Interviewer: The target is mammalian ependymin-related protein 1 from Bdelloidea, perhaps just one domain of it, and the binder is a nanobody.
Target sequence: MFIVALLCLVGIAVAQQPHPCTSPPQWEGRIFDSNEKQHDTVRGKISYDATYHRTRIIEDIEVGDDEYVFDILSLFDSGLEFVYDLKAHNCTRRPITEPWRDFGIAQNARSYGEAYIGSSSFPDAGVLITIWGGNFTIPSVNVTLSYISTWTYKGCLPVSRTVYSDTYGNDVLSIYDVTVGISDPNVFIPRRECLTAEEYAMRQALFGTPSKKN
Starting binder sequence: DVQLVESGGGLVQPGGSLRLSCAASGRTSYIRAYGWFRQAPGKAREFVVAIVNDVTIKDAVSLEGRFTISRDNAKNTVYLQINSLRPEDTAVYYCASTTRRFSYNIDQPDYFDYWGQGTLVTVSS

Modelled complex:
Amino acid sequence: MFIVALLCLVGIAVAQQPHPCTSPPQWEGRIFDSNEKQHDTVRGKISYDATYHRTRIIEDIEVGDDEYVFDILSLFDSGLEFVYDLKAHNCTRRPITEPWRDFGIAQNARSYGEAYIGSSSFPDAGVLITIWGGNFTIPSVNVTLSYISTWTYKGCLPVSRTVYSDTYGNDVLSIYDVTVGISDPNVFIPRRECLTAEEYAMRQALFGTPSKKN
Amino acid sequence: DVQLVESGGGLVQPGGSLRLSCAASGRTSYIRAYGWFRQAPGKAREFVVAIVNDVTIKDAVSLEGRFTISRDNAKNTVYLQINSLRPEDTAVYYCASTTRRFSYNIDQPDYFDYWGQGTLVTVSS
Repeated sequence: MFIVALLCLVGIAVAQQPHPCTSPPQWEGRIFDSNEKQHDTVRGKISYDATYHRTRIIEDIEVGDDEYVFDILSLFDSGLEFVYDLKAHNCTRRPITEPWRDFGIAQNARSYGEAYIGSSSFPDAGVLITIWGGNFTIPSVNVTLSYISTWTYKGCLPVSRTVYSDTYGNDVLSIYDVTVGISDPNVFIPRRECLTAEEYAMRQALFGTPSKKN
Repeated sequence: DVQLVESGGGLVQPGGSLRLSCAASGRTSYIRAYGWFRQAPGKAREFVVAIVNDVTIKDAVSLEGRFTISRDNAKNTVYLQINSLRPEDTAVYYCASTTRRFSYNIDQPDYFDYWGQGTLVTVSS
């Protein structure tokens, strides 16, 4: 799931500042995430739905010479997460330990202003973004982390987040190809392999046969 | 597809030290973190300490720095060093691992995918 700082500490008010916002309630996109200290690279697709507190992330993880592919469906209102290993063809069902949090700019984040990715000199040559930062602490181990994130000015679409940590390594997340809305709501239906026979039978009785594109 | 086996538990005197081992086998290369938890009779499983790749995380603040995690990558083995043992440290100690991306809930049992069977540490009174 998204790593969201429990506390985004201390915005210092200065003259004209952009205002914090949250992402659209529903969007799809692609991610690229890396951490050099942990020697991993993640490429993925995400479906995000704040209306029903659910996400689906399909990710391809490279750790050194090894590759893992997971399909992770998180249903926060049910408190349940399904992790399907596409190579091993098995599913793990496990509790969700974090509350739902809307993905967005914390109200206490510090603004570093606006900028263009690309050019503002030509129509459609760039994208106006906002730049934000903050700190948070993990109290159980007393570790403080800092972050920088960027978002489109129009629409509050996520662009990037870097979390800086000597302890864990720097986590660099880029988000691409974002579209607003959920094109196929069936992406939030668990794989058959993740359902008990009783659950699958109940689904068929209520909703009919699921799409083959699961 | 990851198996964890703890060893090294036993009876120790208060003030002593003990080193627990956790041997990992199977698909260990994508493990993001190892953790140690403990469970005293009639109590919930409690976070002790974790290591993310090669970076050690200090033990829970309530344990006052008496617990240290380390790993030996050549042996696929993770260790828990317990110092200044007290009677309240008596518990079954569990090794755990996760393949999930790092999350700030590293101290929660539900973050961990694979668990050992546990090894008993008894501190005499």
How does the starting design sit?

Designer: Residues are numbered straight along each chain. In the predicted complex, CDR1 lies near the target's Y68 and D85, with binder R32 paired to D40. CDR2 rests V55 and I57 by Y168. CDR3 does much of the work: R100 pairs with E81, R101 with D33 and E59, and D113 with R94, while Y104 packs on F136, I138 and L145. Poses and rankings alike come from a computer model judging predicted interfaces, not from a laboratory, so real binding is unknown.

Interviewer: The first step combines R27->P in CDR1, N53->F in CDR2 and Y104->P in CDR3. What is at stake?

Designer: R27 packs on Y68 and pairs with D85, N53 only just reaches K37 and Q38, and Y104 covers that F136 patch. The triple variant is a much poorer predicted binder, so the start remains the current lead. The model finds no pose it trusts, so the contacts can't say which substitution does the harm.

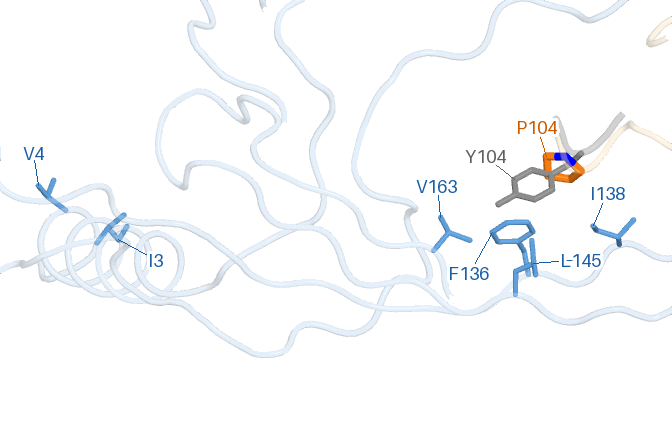
Y104->P near target residues F136, I138 and L145, with the old side chain gray, the new one orange and the target blue. Only one of the repeated predictions is pictured each time, with dashes for its possible hydrogen bonds; the discussion ignores those that don't recur across predictions.

Interviewer: Next come Y30->W in CDR1 and D113->S in CDR3.

Designer: Y30 packs on Y68 and F70; D113 forms a salt bridge with R94. Together the substitutions make a far poorer predicted binder, and neither is kept. W30 holds Y68 but loses F70, while S113 keeps only a hydrogen bond to R94. Perhaps serine gives up charge without bringing any bulk in return, though the two effects aren't separated.

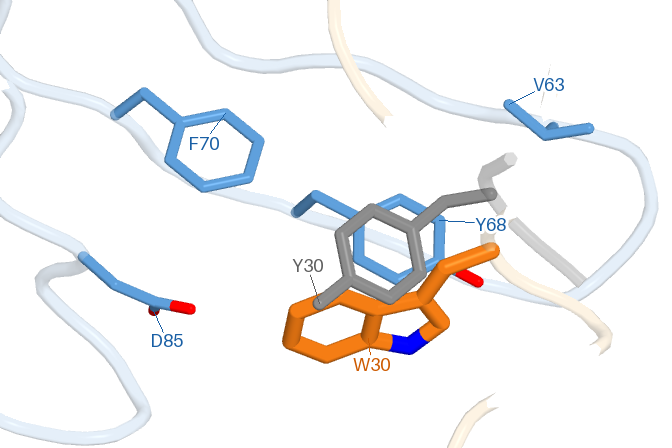
Y30->W beside target residues V63, Y68, F70 and D85.

Interviewer: Then R27->S in CDR1, with D59->G at the end of CDR2.

Designer: R27 has its Y68 packing and D85 salt bridge; D59 makes only slight contact with S140. This pair is a better predicted binder and becomes the current lead. The pose shifts: S27 hydrogen-bonds to N90 through both backbone and side chain, and neighbouring S29 now reaches Y68 and D85. G59 has no steady contact. A small polar serine probably suits N90, but glycine's share is unknown.

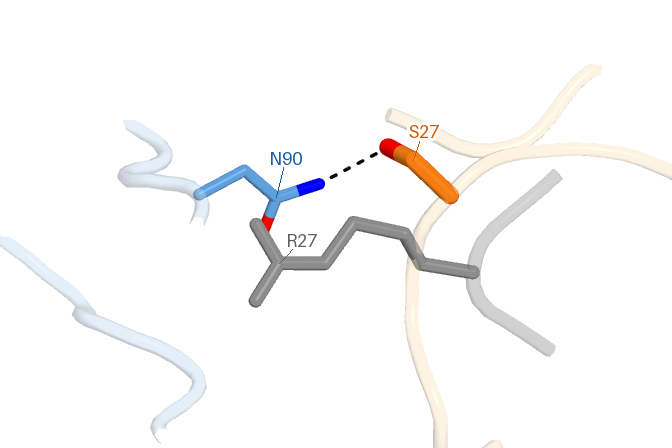
R27->S near target residue N90, with the old binder laid onto the new pose.

Interviewer: The following step is a single substitution, D107->T in CDR3.

Designer: D107 hydrogen-bonds to the target's S140. On its own, threonine gives a poorer predicted binder, so D107 stays. T107 still bonds to S140, yet the pose shifts and CDR1 loses several contacts with Y68, D85 and N90. The local contacts don't explain the drop.

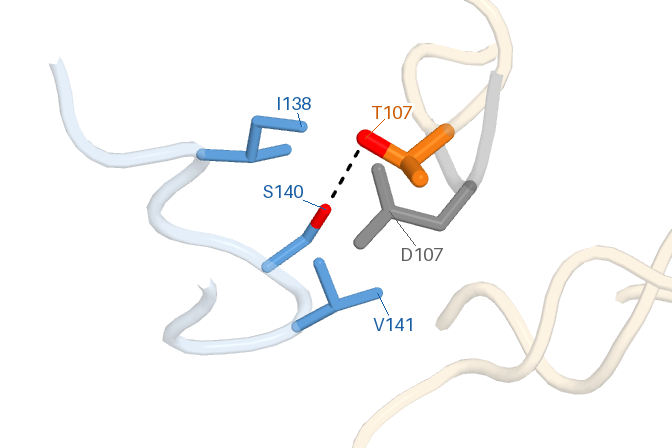
D107->T by target residues I138, S140 and V141.

Interviewer: What about V52->I in CDR2 with I106->L and Q108->N in CDR3?

Designer: V52 packs on Q38, I106 grazes Y168, and Q108 hydrogen-bonds to S140. The trio is neither a better nor a poorer predicted binder, just about level, and the current lead stands. I52 and L106 both pack on Y168, but N108 loses S140 and F102 lets go of Q38. Gains and losses may simply offset each other.

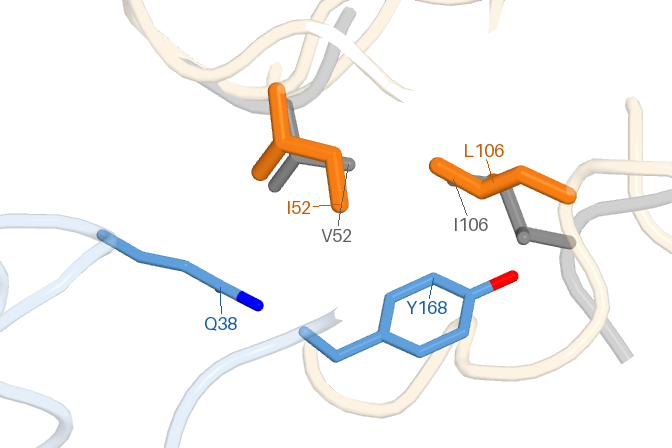
V52->I and I106->L near target residues Q38 and Y168.

Interviewer: Now Y30->H in CDR1 and V55->P in CDR2.

Designer: In the current lead, Y30 packs on I61, V63, Y68 and F70, and V55 on K37 and Q38. The result is a much poorer predicted binder, without a trustworthy pose, and is dropped. Histidine is smaller and more polar than tyrosine, which may suit that largely greasy patch badly, but V55->P could equally be at fault.

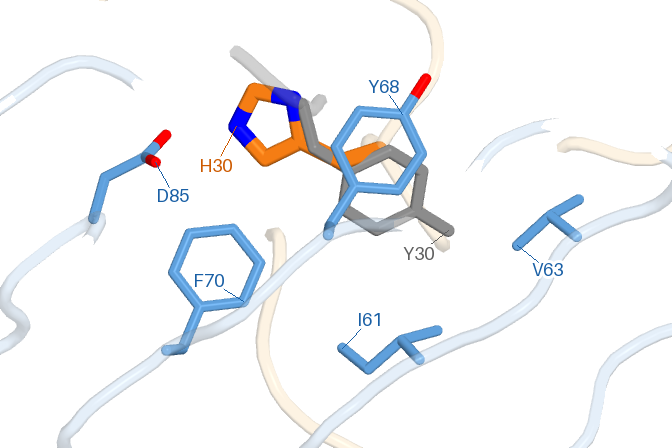
Y30->H facing target residues I61, V63, Y68 and F70.

Interviewer: The same tyrosine changes again, Y30->R, alongside Y114->V in CDR3.

Designer: Y30 has the same four neighbours, and Y114 hydrogen-bonds to T92. Again the predicted binder is far poorer, and the current lead holds. R30 finds a salt bridge with D85 but gives up the aromatic packing; V114 has no steady contact. One new charge pair probably doesn't repay the lost ring, though Y114->V clouds the verdict.

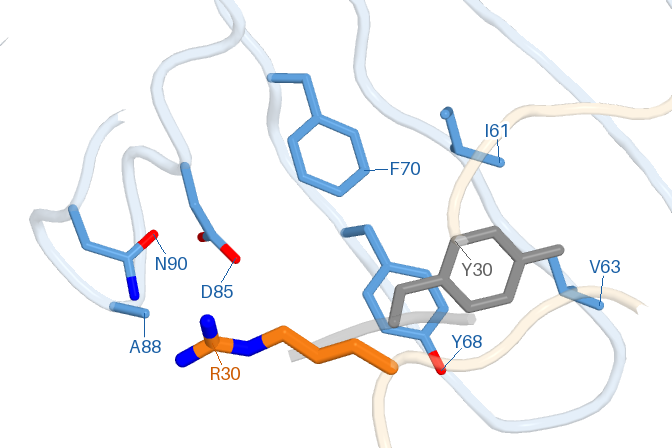
Y30->R among target residues I61, V63, Y68, F70 and D85.

Interviewer: Then V52->Y in CDR2, alone.

Designer: V52 packs only on Q38. This substitution by itself is a better predicted binder, so Y52 enters the current lead. It still packs on Q38 and adds packing and a hydrogen bond to D40. Y30 also gains D85, while S27 and S29 lose some of their bonds. A ring that carries a hydroxyl likely suits this polar pair better than plain valine.

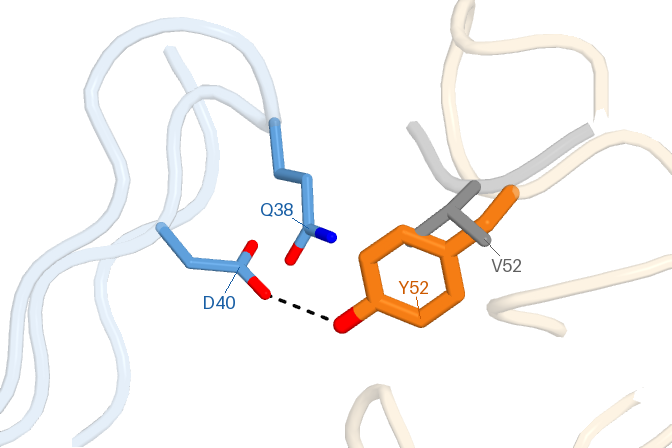
V52->Y beside target residues Q38 and D40.

Interviewer: Next, I57->V in CDR2 with R100->D and F102->N in CDR3.

Designer: I57 packs on Y168, R100 pairs with E81 while lying close to the like-charged R94, and F102 packs on Q38 and Y168. With all three changed, the design is a far poorer predicted binder with no reliable pose, and nothing is kept. D100 would put a negative charge where R100 pairs with negative E81, a plausible problem, but not one this step isolates.

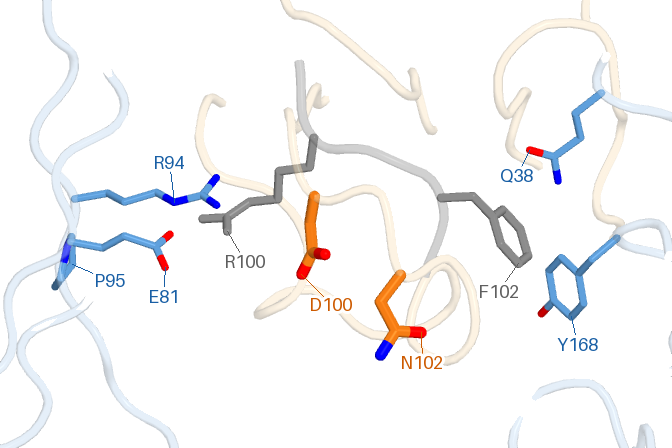
R100->D and F102->N near target residues Q38, E81, R94 and Y168.

Interviewer: The next step joins G59->Q in CDR2 to Q108->K and D113->W in CDR3.

Designer: G59 and Q108 only brush V141 and S140, respectively, while D113 holds its salt bridge with R94. The combination is a better predicted binder and becomes the current lead. W113 packs on F70, I72, V83 and R94; Q59 and K108 make only light contact. Trading charge for a large greasy ring probably suits those hydrophobic neighbours, though the three substitutions arrive together.

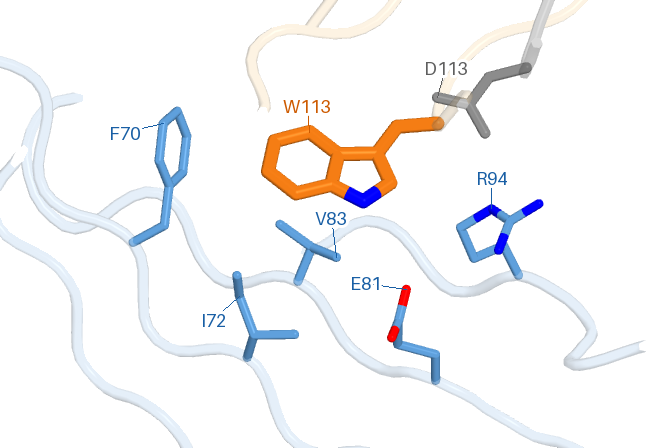
D113->W against target residues F70, I72, V83 and R94.

Interviewer: Now two CDR3 substitutions, R101->K and D110->N.

Designer: R101 pairs with D33 and E59 and packs on V42 and I61. D110 pairs with R94 and bonds to T97 and the backbone of E98. The double variant is a much poorer predicted binder, so both stay as they were. K101 keeps D33 and finds D171 but loses E59; N110 bonds only to R94. Neutral asparagine can't form the salt bridge, a likely part of the cost.

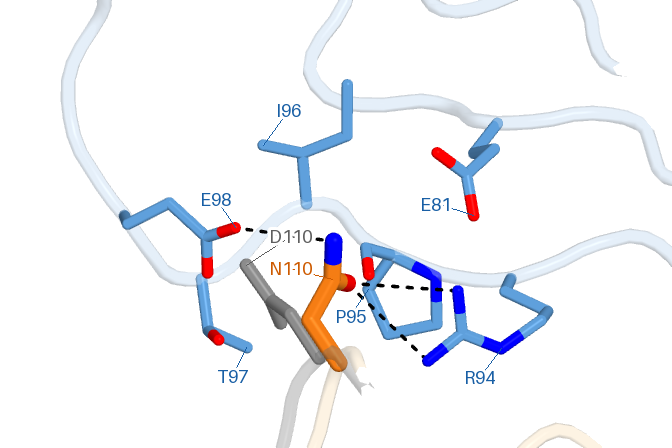
D110->N beside target residues R94, I96, T97 and E98.

Interviewer: Then Y52->W in CDR2, with F102->Y and D107->E in CDR3.

Designer: Y52 packs on Q38 and bonds to D40, F102 packs on Q38 and Y168, and D107 bonds to S140. As a set they give a poorer predicted binder, and the current lead is unchanged. W52 keeps Q38 but loses D40, Y102 keeps its packing, and E107 moves to I138. Glutamate's extra length may cost the S140 bond, but the blame can't be divided.

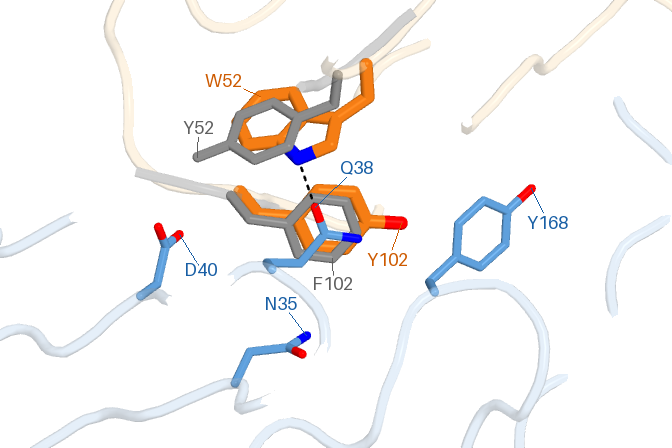
F102->Y and Y52->W near target residues Q38, D40 and Y168.

Interviewer: Next are neighbours in CDR3, R101->Y and F102->L.

Designer: R101 has its D33 and E59 salt bridges, and F102 its Q38 and Y168 packing. Changing both produces a far poorer predicted binder, which goes no further. The pose is different: Y101 bonds to E59 without a charge, and L102 lands on V63 and Y68. Losing the positive charge between two acids is a reasonable suspect.

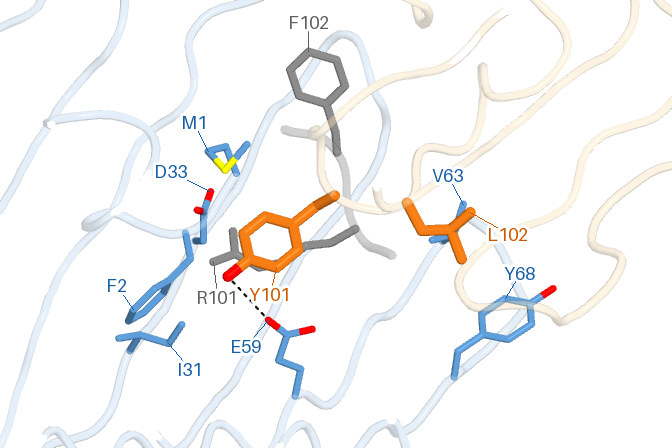
R101->Y and F102->L near target residues D33, E59, V63 and Y68.

Interviewer: What of R32->N in CDR1 with W113->H in CDR3?

Designer: R32 pairs with D40 and packs on V63; W113 covers F70, I72 and V83. The pair is a much poorer predicted binder, and no pose is dependable. N32 removes the charge facing D40, and H113 is smaller and more polar than tryptophan. Either could matter.

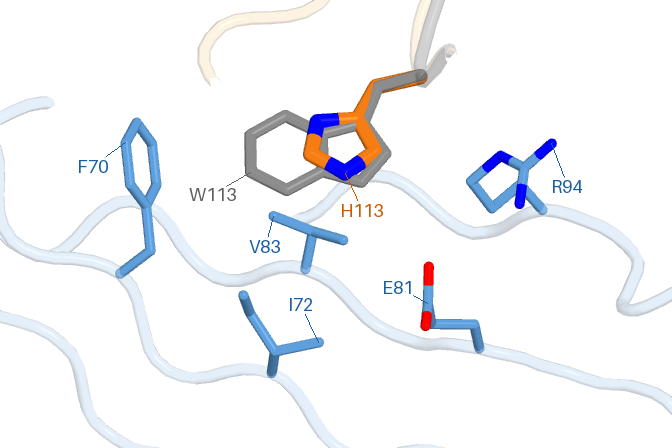
W113->H near target residues F70, I72, V83 and R94, with the variant laid onto the earlier design's pose.

Interviewer: Then Y52->W in CDR2 and D107->S in CDR3.

Designer: Y52 has Q38 and D40, and D107 both packs on and bonds to S140. This too is a poorer predicted binder, so the current lead keeps both residues. W52 holds Q38 but not D40, and S107 keeps only the bond to S140. Serine's missing charge and tryptophan's size are both possible causes.

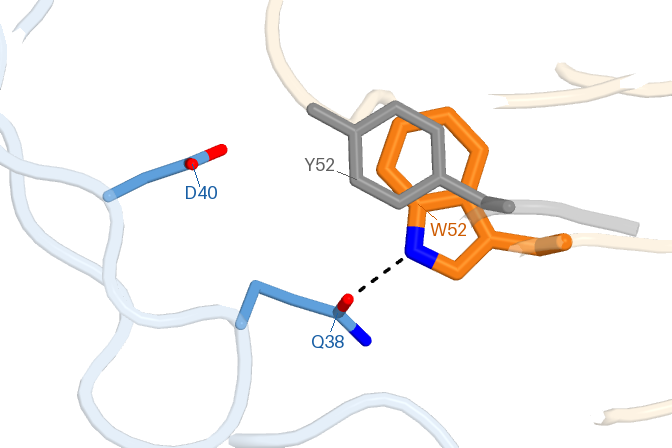
Y52->W beside target residues Q38 and D40.

Interviewer: And Q59->G in CDR2 with Y104->A in CDR3?

Designer: Q59 only skims S140 and V141. Y104 packs on F136, L145, V163, Y168 and D171, and bonds to the backbone of G169 and D171. Surprisingly, the pair is a better predicted binder and becomes the current lead. A104 touches only F136, while S29 regains Y68 and D85; Y52 loses its D40 bond. The contacts don't explain the gain.

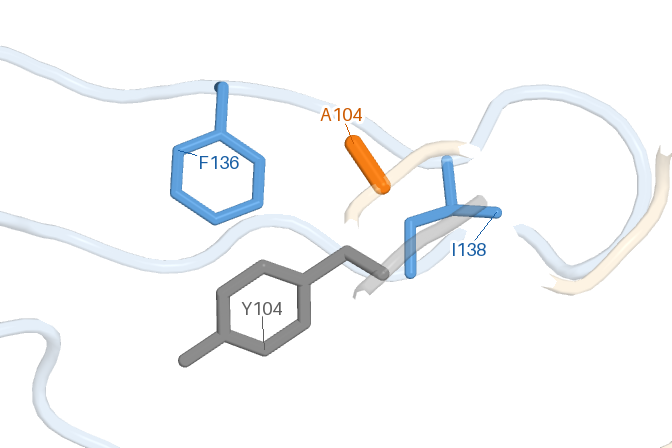
Y104->A near target residues F136 and I138, with the old binder laid onto the new pose.

Interviewer: Where does that leave the design?

Designer: That was the last step, and its product is the best overall, a far better predicted binder than the start. It carries S27, Y52, G59, A104, K108 and W113.
Final binder sequence: DVQLVESGGGLVQPGGSLRLSCAASGSTSYIRAYGWFRQAPGKAREFVVAIYNDVTIKGAVSLEGRFTISRDNAKNTVYLQINSLRPEDTAVYYCASTTRRFSANIDKPDYFWYWGQGTLVTVSS

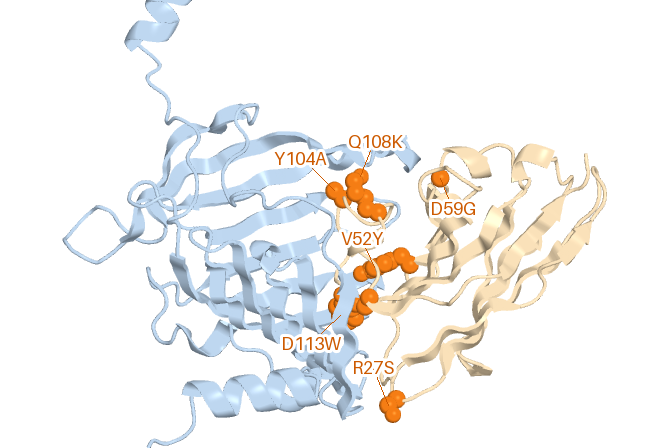
The whole final complex, with the target pale blue, the binder pale orange and the side chains that differ from the start shown as orange spheres.

Interviewer: So what does this target want from a binder?

Designer: The predictions favor charge in a few fixed places: R32 toward D40, R100 toward E81, R101 between D33 and E59, and D110 toward R94. They favor tyrosine at 30 near V63 and Y68, and a large greasy ring at 113 over F70, I72 and V83. Y52 beats valine in a clean, single comparison, and tryptophan there appears only in poorer steps. D107 beside S140 is best left alone: threonine fails by itself, and glutamate and serine fail in company.

A small serine at 27 and alanine at 104 both sit in the final design, though neither was tested alone. Position 59 touches little, and both glycine and glutamine appear in improved designs. What to avoid is stripping or reversing the paired charges, or replacing Y30. Proline at 27, 55 or 104 appears only in failed combinations, so caution there is sensible but unproven.